A lone phenylalanine is the only aromatic residue in the site considered here, a mostly helical surface of a bacterial DUF86 domain-containing protein. Around it lie aliphatic side chains, along with polar and charged ones. The binder is a nanobody, with both chains numbered sequentially rather than by an antibody scheme. All structures and effects on binding come from computational prediction, not measurement.

Target sequence: MNRDKVYIEHIIECIEKVEEMSLEGKGAFLDNYKVRDVILRNLQVMAESTQRISQDMKESNPNVKWSQISGFRNVLVHEYMGLDMELVWAVIENDIPILKKTIKNISKKL

Starting nanobody: QVQLVESGGGLVQVGGSLRLSCVVSGSIDDLGSVGWYRQAPGKRREMVADINNRGTTYYAGSVKGRFTISRDNAKKTSYLQMNNVKPEDTGVYYCRLLGLSSYWGQGTQVTVSS

The two are predicted to dock like this:
């Protein structure tokens, strides 16, 4: 019945895979397409899962950048102009740890 | 609102030096990663350097060893020190806050003359 719990758990799983694959650093992300493809796929699934979170949950957790994550998903899905890999890496370094902490706190309350 | 303002651009001779500044203002506590980009006429905007909130830097190959990015978090400012400049360094230089909330400056012109 709590669909938010399913998406919250999915988001955590995706973040953990992103963090694992990112351990080799920015150079590996830029140069190793297998590492990069796993990261990008998990970031896409994470962003899609955040789009499925209820509005009530989002309003209760305004510290999460819900609309910016949704915009980020559109960037990841559409490779028409090529991806801004520097932006993606900055999201991994700066935004993902913050999102992980907030999402795990939400998960504990479910 | 968040604003980024670049300054320090201008005319510089080949082999010379120039220092660009990017001052961030507005309601923002953590700048995250700061990037510098440049755009030559008729070309796509390209990343030049970035620096994360821990001070770790990354440089494009074309500027590595010649340019240095730095930041002063207390002043919400990033600097791009451009040394040994070349004609191909000519362009409009933009600073950017990188991340889910991405912000651009208006740009500052750098012109390298022979």
């Amino acid at each position: 019945m709590n669909r938010d719990k399913v998406y919250i758990e999915h988001i955590i799983e995706c973040i953990e895979k992103v963090e694992e694959m990112s351990l080799e650093g920015k150079g590996a992300f830029l140069d190793n397409y297998k590492v990069r493809d796993v990261i990008l796929r998990n970031l896409q699934v994470m962003a899609e899962s955040t789009q499925r979170i209820s509005q009530d949950m989002k309003e209760s957790n305004p510290n999460v950048k819900w609309s910016q994550i949704s915009g980020f998903r559109n960037v990841l899905v559409h490779e028409y102009m090529g991806l801004d890999m520097e932006l993606v890496w900055a999201v991994i370094e700066n935004d993902i740890p913050i999102l992980k902490k907030t999402i795990k706190n939400i998960s504990k309350k479910l | 609102q968040v604003q980024l303002v670049e300054s320090g651009g201008g005319l510089v001779q080949v082999g010379g030096s120039l220092r660009l500044s990017c001052v961030v203002s507005g309601s923002i506590d953590d700048l995250g990663s700061v990037g510098w980009y440049r755009q030559a006429p008729g070309k796509r905007r390209e990343m030049v350097a970035d620096i994360n909130n821990r001070g770790t830097t990354y440089y494009a190959g074309s500027v590595k060893g010649r340019f240095t990015i730095s930041r002063d978090n207390a002043k919400k400012t990033s600097y791009l020190q451009m040394n040994n400049v070349k004609p191909e360094d000519t362009g409009v230089y933009y600073c950017r806050l990188l991340g889910l909330s991405s912000y651009w400056g208006q740009g500052t012109q750098v012109t390298v003359s022979s």

Each step makes substitutions in the template, the best design so far. At the start, the binder's CDR3 sets L100 against target F72, its CDR1 and CDR2 reach N94, E93 and K26, and its R96 forms a salt bridge with D84.

## Step 1: CDR1 and CDR3

What does S33T/L100W do? It is predicted to strengthen binding, and becomes the template. Binder T33 keeps serine's hydrogen bond to target N94 and adds packing on A90. W100 retains leucine's contacts with target K65, Q68, I69, F72 and V91 and its backbone hydrogen bond to D95, while also reaching M46 and L99. The larger ring plausibly fills this hydrophobic pocket better, though either substitution could contribute.

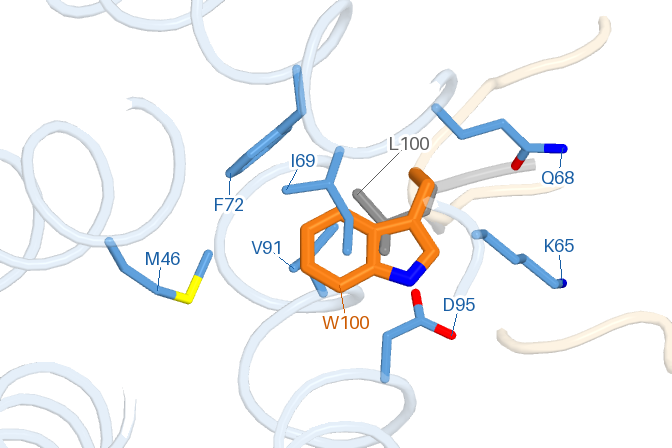
L100W among target M46, I69, F72 and V91, with the old side chain gray, the new one orange and target residues blue. Dashes in these pictures mark polar contacts in a single prediction; the text counts only contacts that most of the models share.

## Step 2: Positions 30 and 98

How does D30N/L98M fare? It comes out ahead in the prediction and is carried forward. Binder D30 had no stable contact, whereas N30 grazes target D95 and I98, and losing a negative charge near D95 may help. M98 keeps leucine's packing on target E86 and L87 but leaves A90. Binder N53 also gains hydrogen bonds to N94.

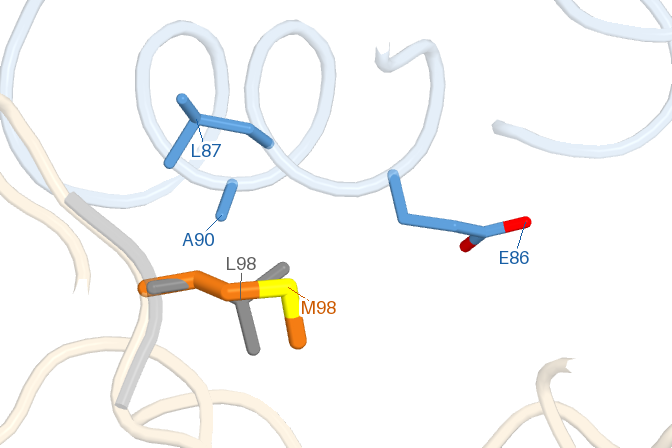
L98M beside target E86, L87 and A90.

## Step 3: A CDR2 tyrosine

What about Y58N/S101K? Predicted affinity increases, giving a new template. Binder Y58 lay against target K26 and L30, while the smaller N58 only brushes K26. In CDR3, K101 trades serine's hydrogen bond to Q68 for packing. Binder N30 gains a hydrogen bond to D95 and M47 leaves E86, so the contacts offer no clear explanation.

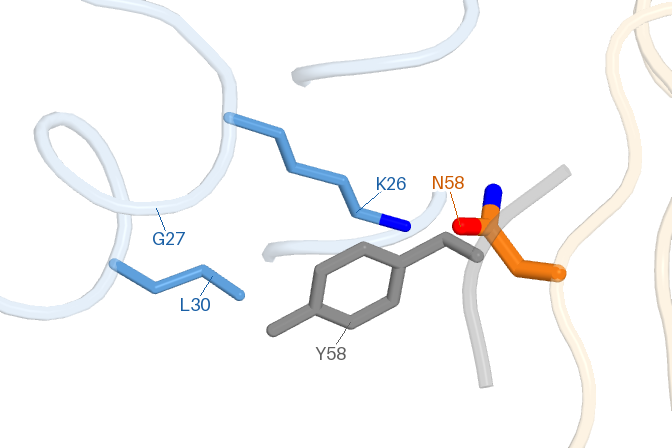
Y58N near target K26, G27 and L30.

## Step 4: Polar replacements

Does T33N/S102D help? No, it underperforms in silico. Binder N33 reaches target E93 as well as N94 and A90, but D102, which packs on L87 where serine barely reached, brings a negative charge close to D84. That repulsion may be the cost, along with lost hydrogen bonds from binder N30 and R54.

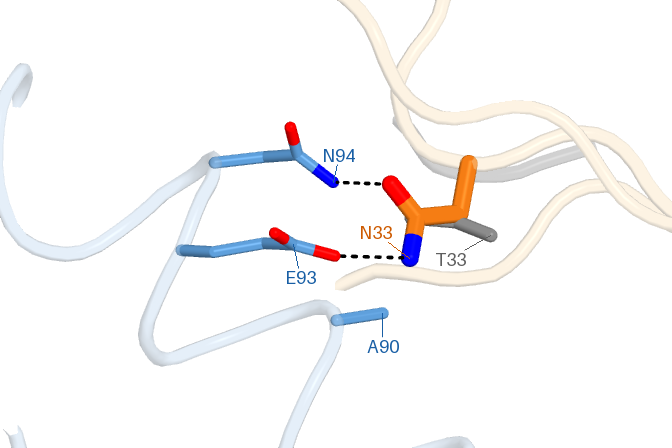
T33N with target A90, E93 and N94.

## Step 5: An aspartate in CDR2

What follows from V34I/D50T? The prediction is essentially unchanged, and the template stays. Binder position 34 has no lasting target contact with either residue. T50 removes a negative charge near target E86 and only skims E86 and K26. Any relief may be offset by hydrogen bonds lost at binder N30, N53 and R54.

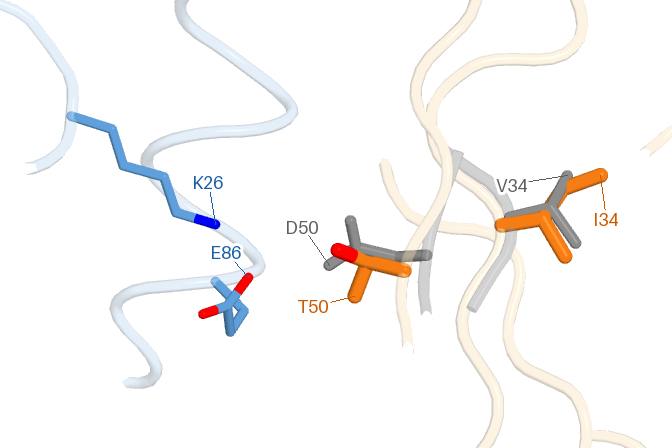
D50T and V34I, with target K26 and E86.

## Step 6: CDR2 and CDR3 together

How does D50T/N52V/W100Y/K101H compare? It falls far behind in the prediction. The model cannot place it reliably, so its contacts are unknown. Valine cannot make binder N52's side-chain hydrogen bond to target E93, tyrosine brings a hydroxyl to W100's hydrophobic pocket, and histidine replaces the lysine resting on Q68. None can be blamed alone.

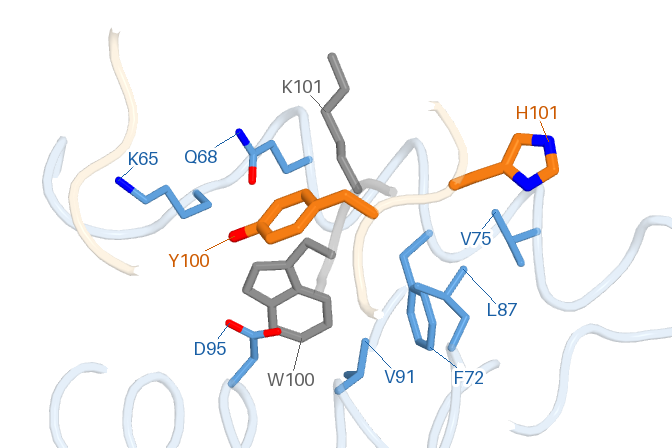
W100Y and K101H laid onto the template's pose, near target Q68, F72 and V91.

## Step 7: The base of CDR3

What happens with V34I/D50T/N53Q/R96V? It outperforms in silico and becomes the template. Positions 34 and 50 behave as in step 5, which points to N53Q/R96V as the difference. Binder Q53 packs on target N94 without asparagine's hydrogen bonds. V96 gives up the salt bridge to D84, but framework Y37 now packs on that aspartate and hydrogen-bonds to it, perhaps using room the arginine vacated.

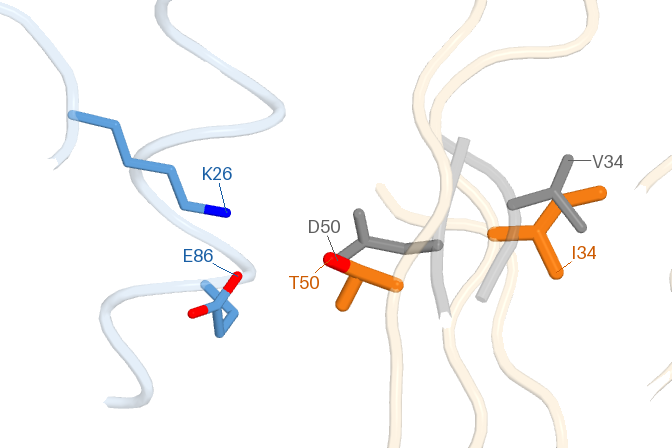
D50T and V34I, with target K26 and E86.

## Step 8: Revisiting 50 and 100

What if T50D/W100L restores two starting residues? Predicted affinity decreases sharply. Binder D50 forms a salt bridge with target K26 but again sits near E86. L100 keeps its backbone bond to D95 yet loses M46, K65, I96 and L99, suggesting an underfilled pocket.

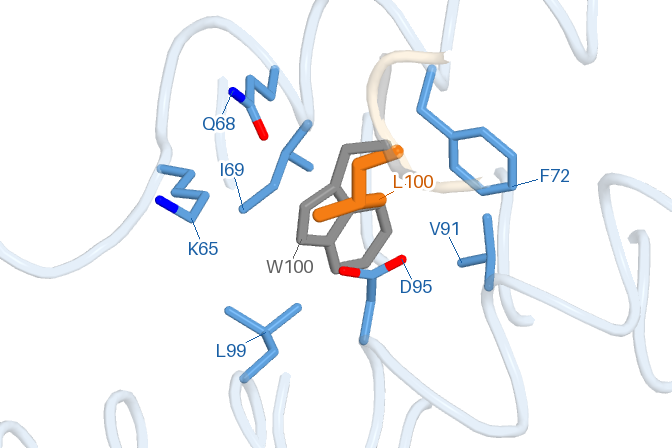
W100L among target I69, F72, V91 and L99.

## Step 9: Across the loops

How does G32E/N52S/K101S/S102R do? It is predicted to weaken binding greatly. Binder R102 gains a salt bridge to target D84, but S52 loses the hydrogen bond to E93 and S101 hardly reaches Q68. E32 finds no steady partner where glycine grazed N94. The new ion pair apparently cannot make up for the rest.

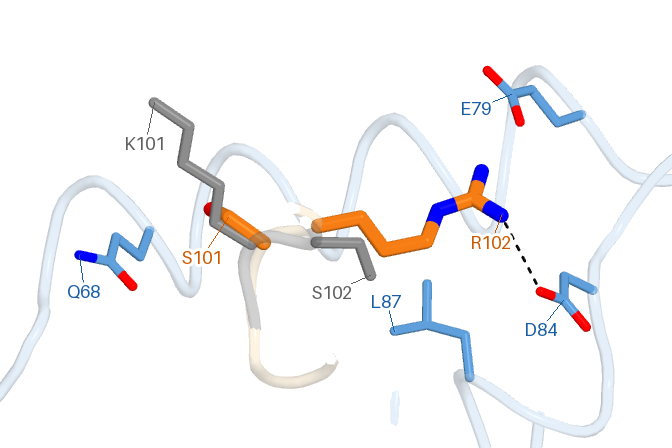
S102R and K101S, with target Q68, D84 and L87.

## Step 10: Revisiting 30 and 53

Does N30D/Q53N matter? Predicted binding holds about level, so the template is kept. Binder D30 loses a faint contact with target I98, and N53 touches N94 more lightly than glutamine did. Both positions seem tolerant of these swaps.

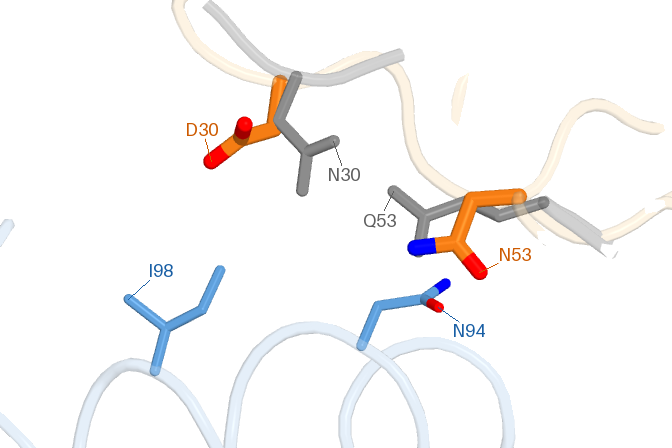
N30D and Q53N near target N94 and I98.

## Step 11: Positions 99 and 100

What does G99Q/W100F bring? It comes out behind in the prediction. Binder F100 retains most of the pocket but loses target K65 and I96. Q99 adds only glancing contacts with Q68 and L87 to glycine's with V91 and D95. The smaller ring or the loss of glycine's flexibility could be responsible.

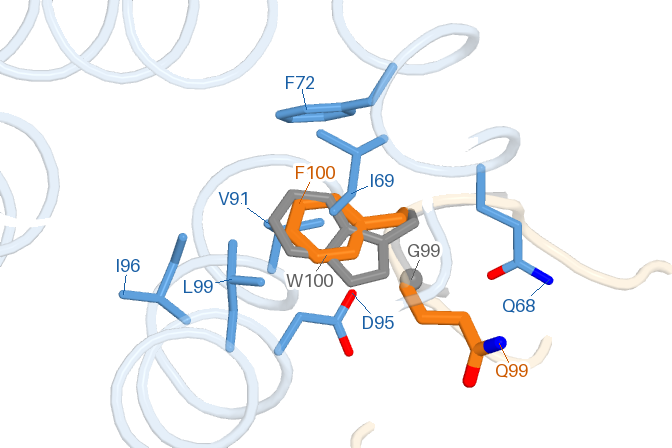
W100F and G99Q, with target F72, V91, D95 and I96.

## Step 12: Moving an aromatic

How does M98F/Y103L compare? It ties with the template in silico and is not adopted. Binder F98 covers target E86, L87 and A90, as methionine does in this template. L103 loses tyrosine's slight touch on Q68. Binder T50 gains a hydrogen bond to E86, while W100 loses its backbone bond to D95.

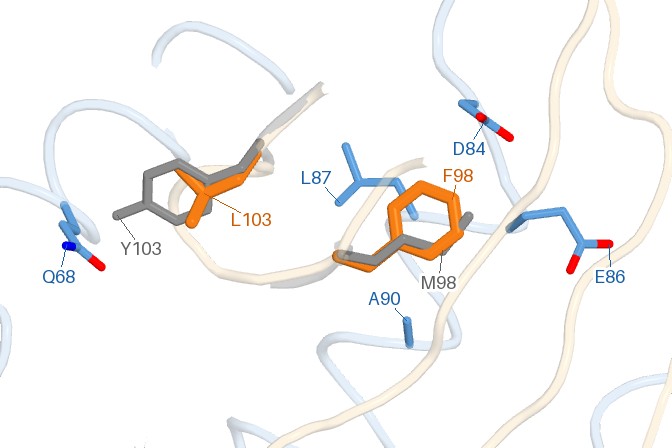
M98F and Y103L, with target Q68, E86, L87 and A90.

## Step 13: Reversions and a charge swap

What about T50D/N58Y/W100L/K101E? It underperforms badly in silico. As in step 8, binder L100 covers less of the pocket and D50 sits between target K26 and E86. Y58 trades the hydrogen bond that N58 now makes to E86 for packing on L30 and E86, and E101 adds a hydrogen bond to Q68. The pair shared with step 8 may be enough to explain the drop.

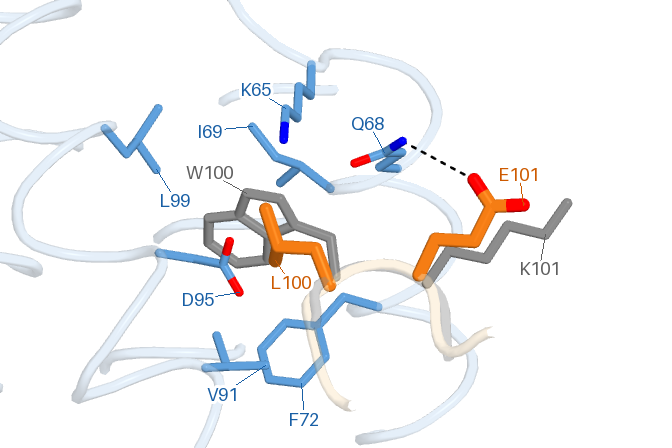
W100L and K101E, with target Q68, I69, F72 and V91.

## Step 14: A branched side chain at 98

Does M98I/Y103L behave like step 12? No, predicted affinity decreases steeply. Both include Y103L and lose the backbone bond to target D95, so the difference lies at binder position 98. Isoleucine keeps L87 and A90 but misses E86. Branching next to the backbone may fit poorly here, since leucine, methionine and phenylalanine all branch later or not at all.

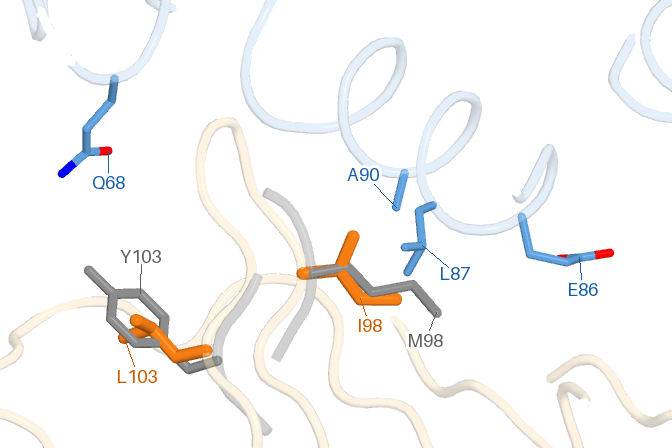
M98I and Y103L, with target Q68, E86, L87 and A90.

## Step 15: Two threonines

What comes of T33V/T50D? It is predicted to weaken binding markedly. Binder V33 has threonine's shape and still packs on target A90, but lacks the hydroxyl that bonds to N94. D50 again pairs with K26 at the price of approaching E86, and may share the blame.

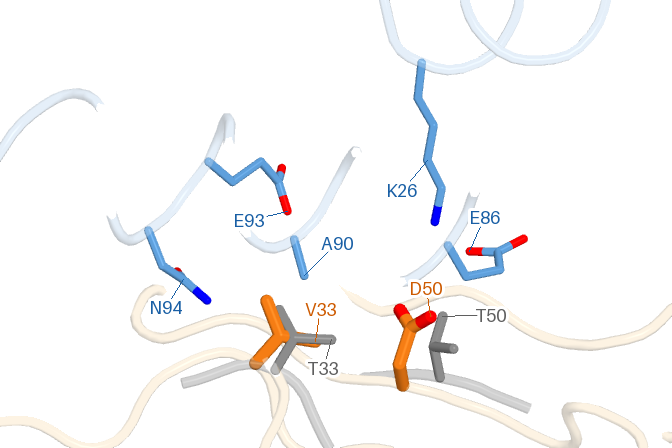
T33V and T50D, with target K26, E86, A90 and N94.

## Step 16: Proline in CDR3

How does G99P/Y103F fare? It comes out far behind in the prediction, with no dependable binding pose. Binder F103 merely removes a hydroxyl from a residue that scarcely met target Q68. Proline is the likelier cause, as it would constrain the backbone right beside W100.

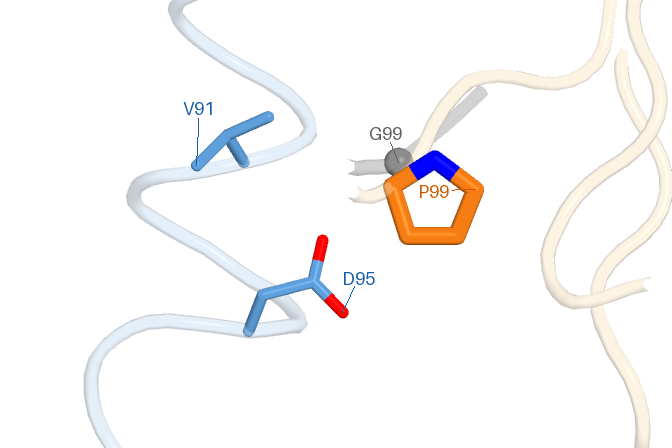
G99P near target V91 and D95.

## Step 17: Aliphatic side chains in CDR3

What does G99L/S102I do? Predicted affinity decreases a great deal. Binder I102 packs on target D84 and L87, but L99 only skims Q68 and D95. Binder W100 loses I96, T33 loses A90, and N58 loses its bond to E86, suggesting that the added bulk shifts the interface.

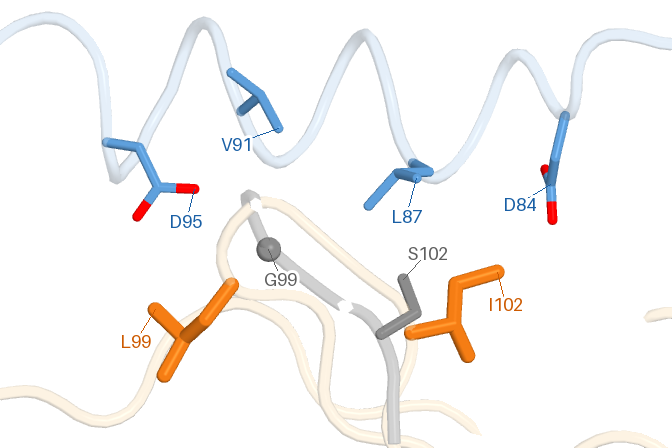
S102I and G99L, with target D84, L87, V91 and D95.

## Step 18: Positions 33 and 102

And T33V/S102H? It underperforms by a wide margin in silico. Binder H102 packs on target L87 more than serine did, while V33 again loses the hydrogen bond to N94. With step 15, this suggests that the hydroxyl matters, though valine is never tried alone.

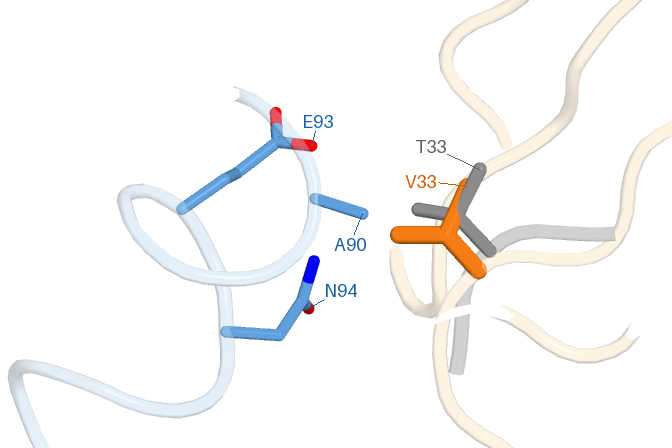
T33V with target A90, E93 and N94.

## Step 19: Substitutions in each CDR

What is the effect of T33A/R54M/G99S/S102F? It is predicted to weaken binding severely. Binder S99 gains a hydrogen bond to target D95, and F102 packs on D84 and L87. However, A33 barely reaches A90 and N94, M54 loses arginine's salt bridge to E93, and K101 leaves Q68. Those losses plausibly outweigh the gains.

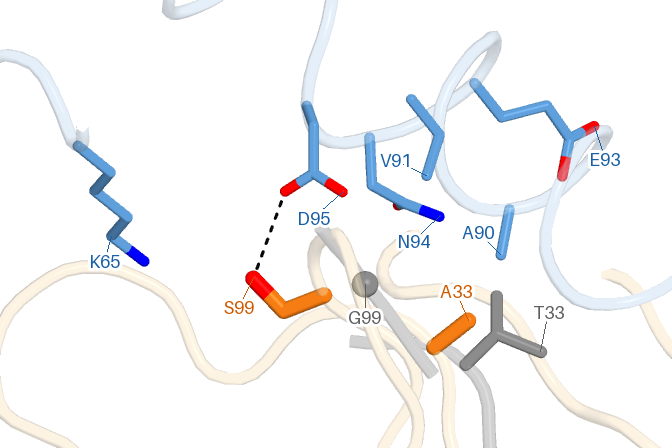
T33A and G99S, with target A90, V91, N94 and D95.

## What this target wants

The best design is the template from step 7, carrying D30N/S33T/V34I/D50T/N53Q/Y58N/R96V/L98M/L100W/S101K. It comes out far ahead of the start in the prediction, with a confidently modelled interface.

Final nanobody: QVQLVESGGGLVQVGGSLRLSCVVSGSIDNLGTIGWYRQAPGKRREMVATINQRGTTNYAGSVKGRFTISRDNAKKTSYLQMNNVKPEDTGVYYCVLMGWKSYWGQGTQVTVSS

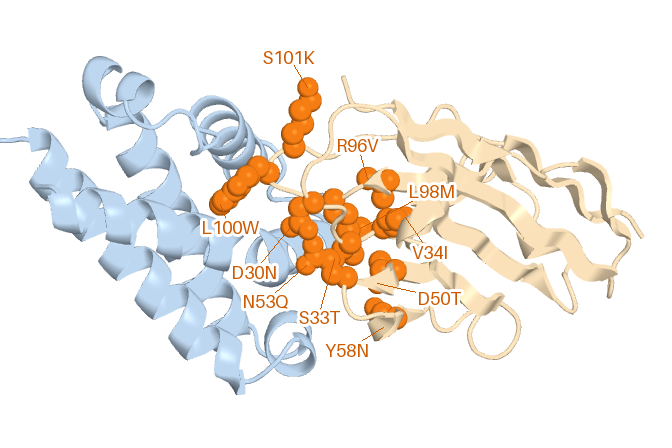
The final complex, with the target pale blue, the binder pale orange and the side chains that differ from the start as orange spheres.

The predictions favor tryptophan at binder position 100, filling the pocket around target M46, I69, F72, V91 and L99, with glycine before it and K101 resting on Q68. Position 98 suits methionine or phenylalanine over target E86, L87 and A90, and position 33 suits threonine, which both packs on A90 and bonds to N94.

Around that core, the favored design meets the target's acids with polar partners: binder N52 and R54 at E93, N58 at E86, and Y37 at D84, alongside a small residue at 96. The predictions disfavor isoleucine at 98. Although these changes are only tried in combination, they also argue against shrinking W100, replacing G99 or S102, putting a nonpolar residue at 33, and placing aspartate near target D84 or E86.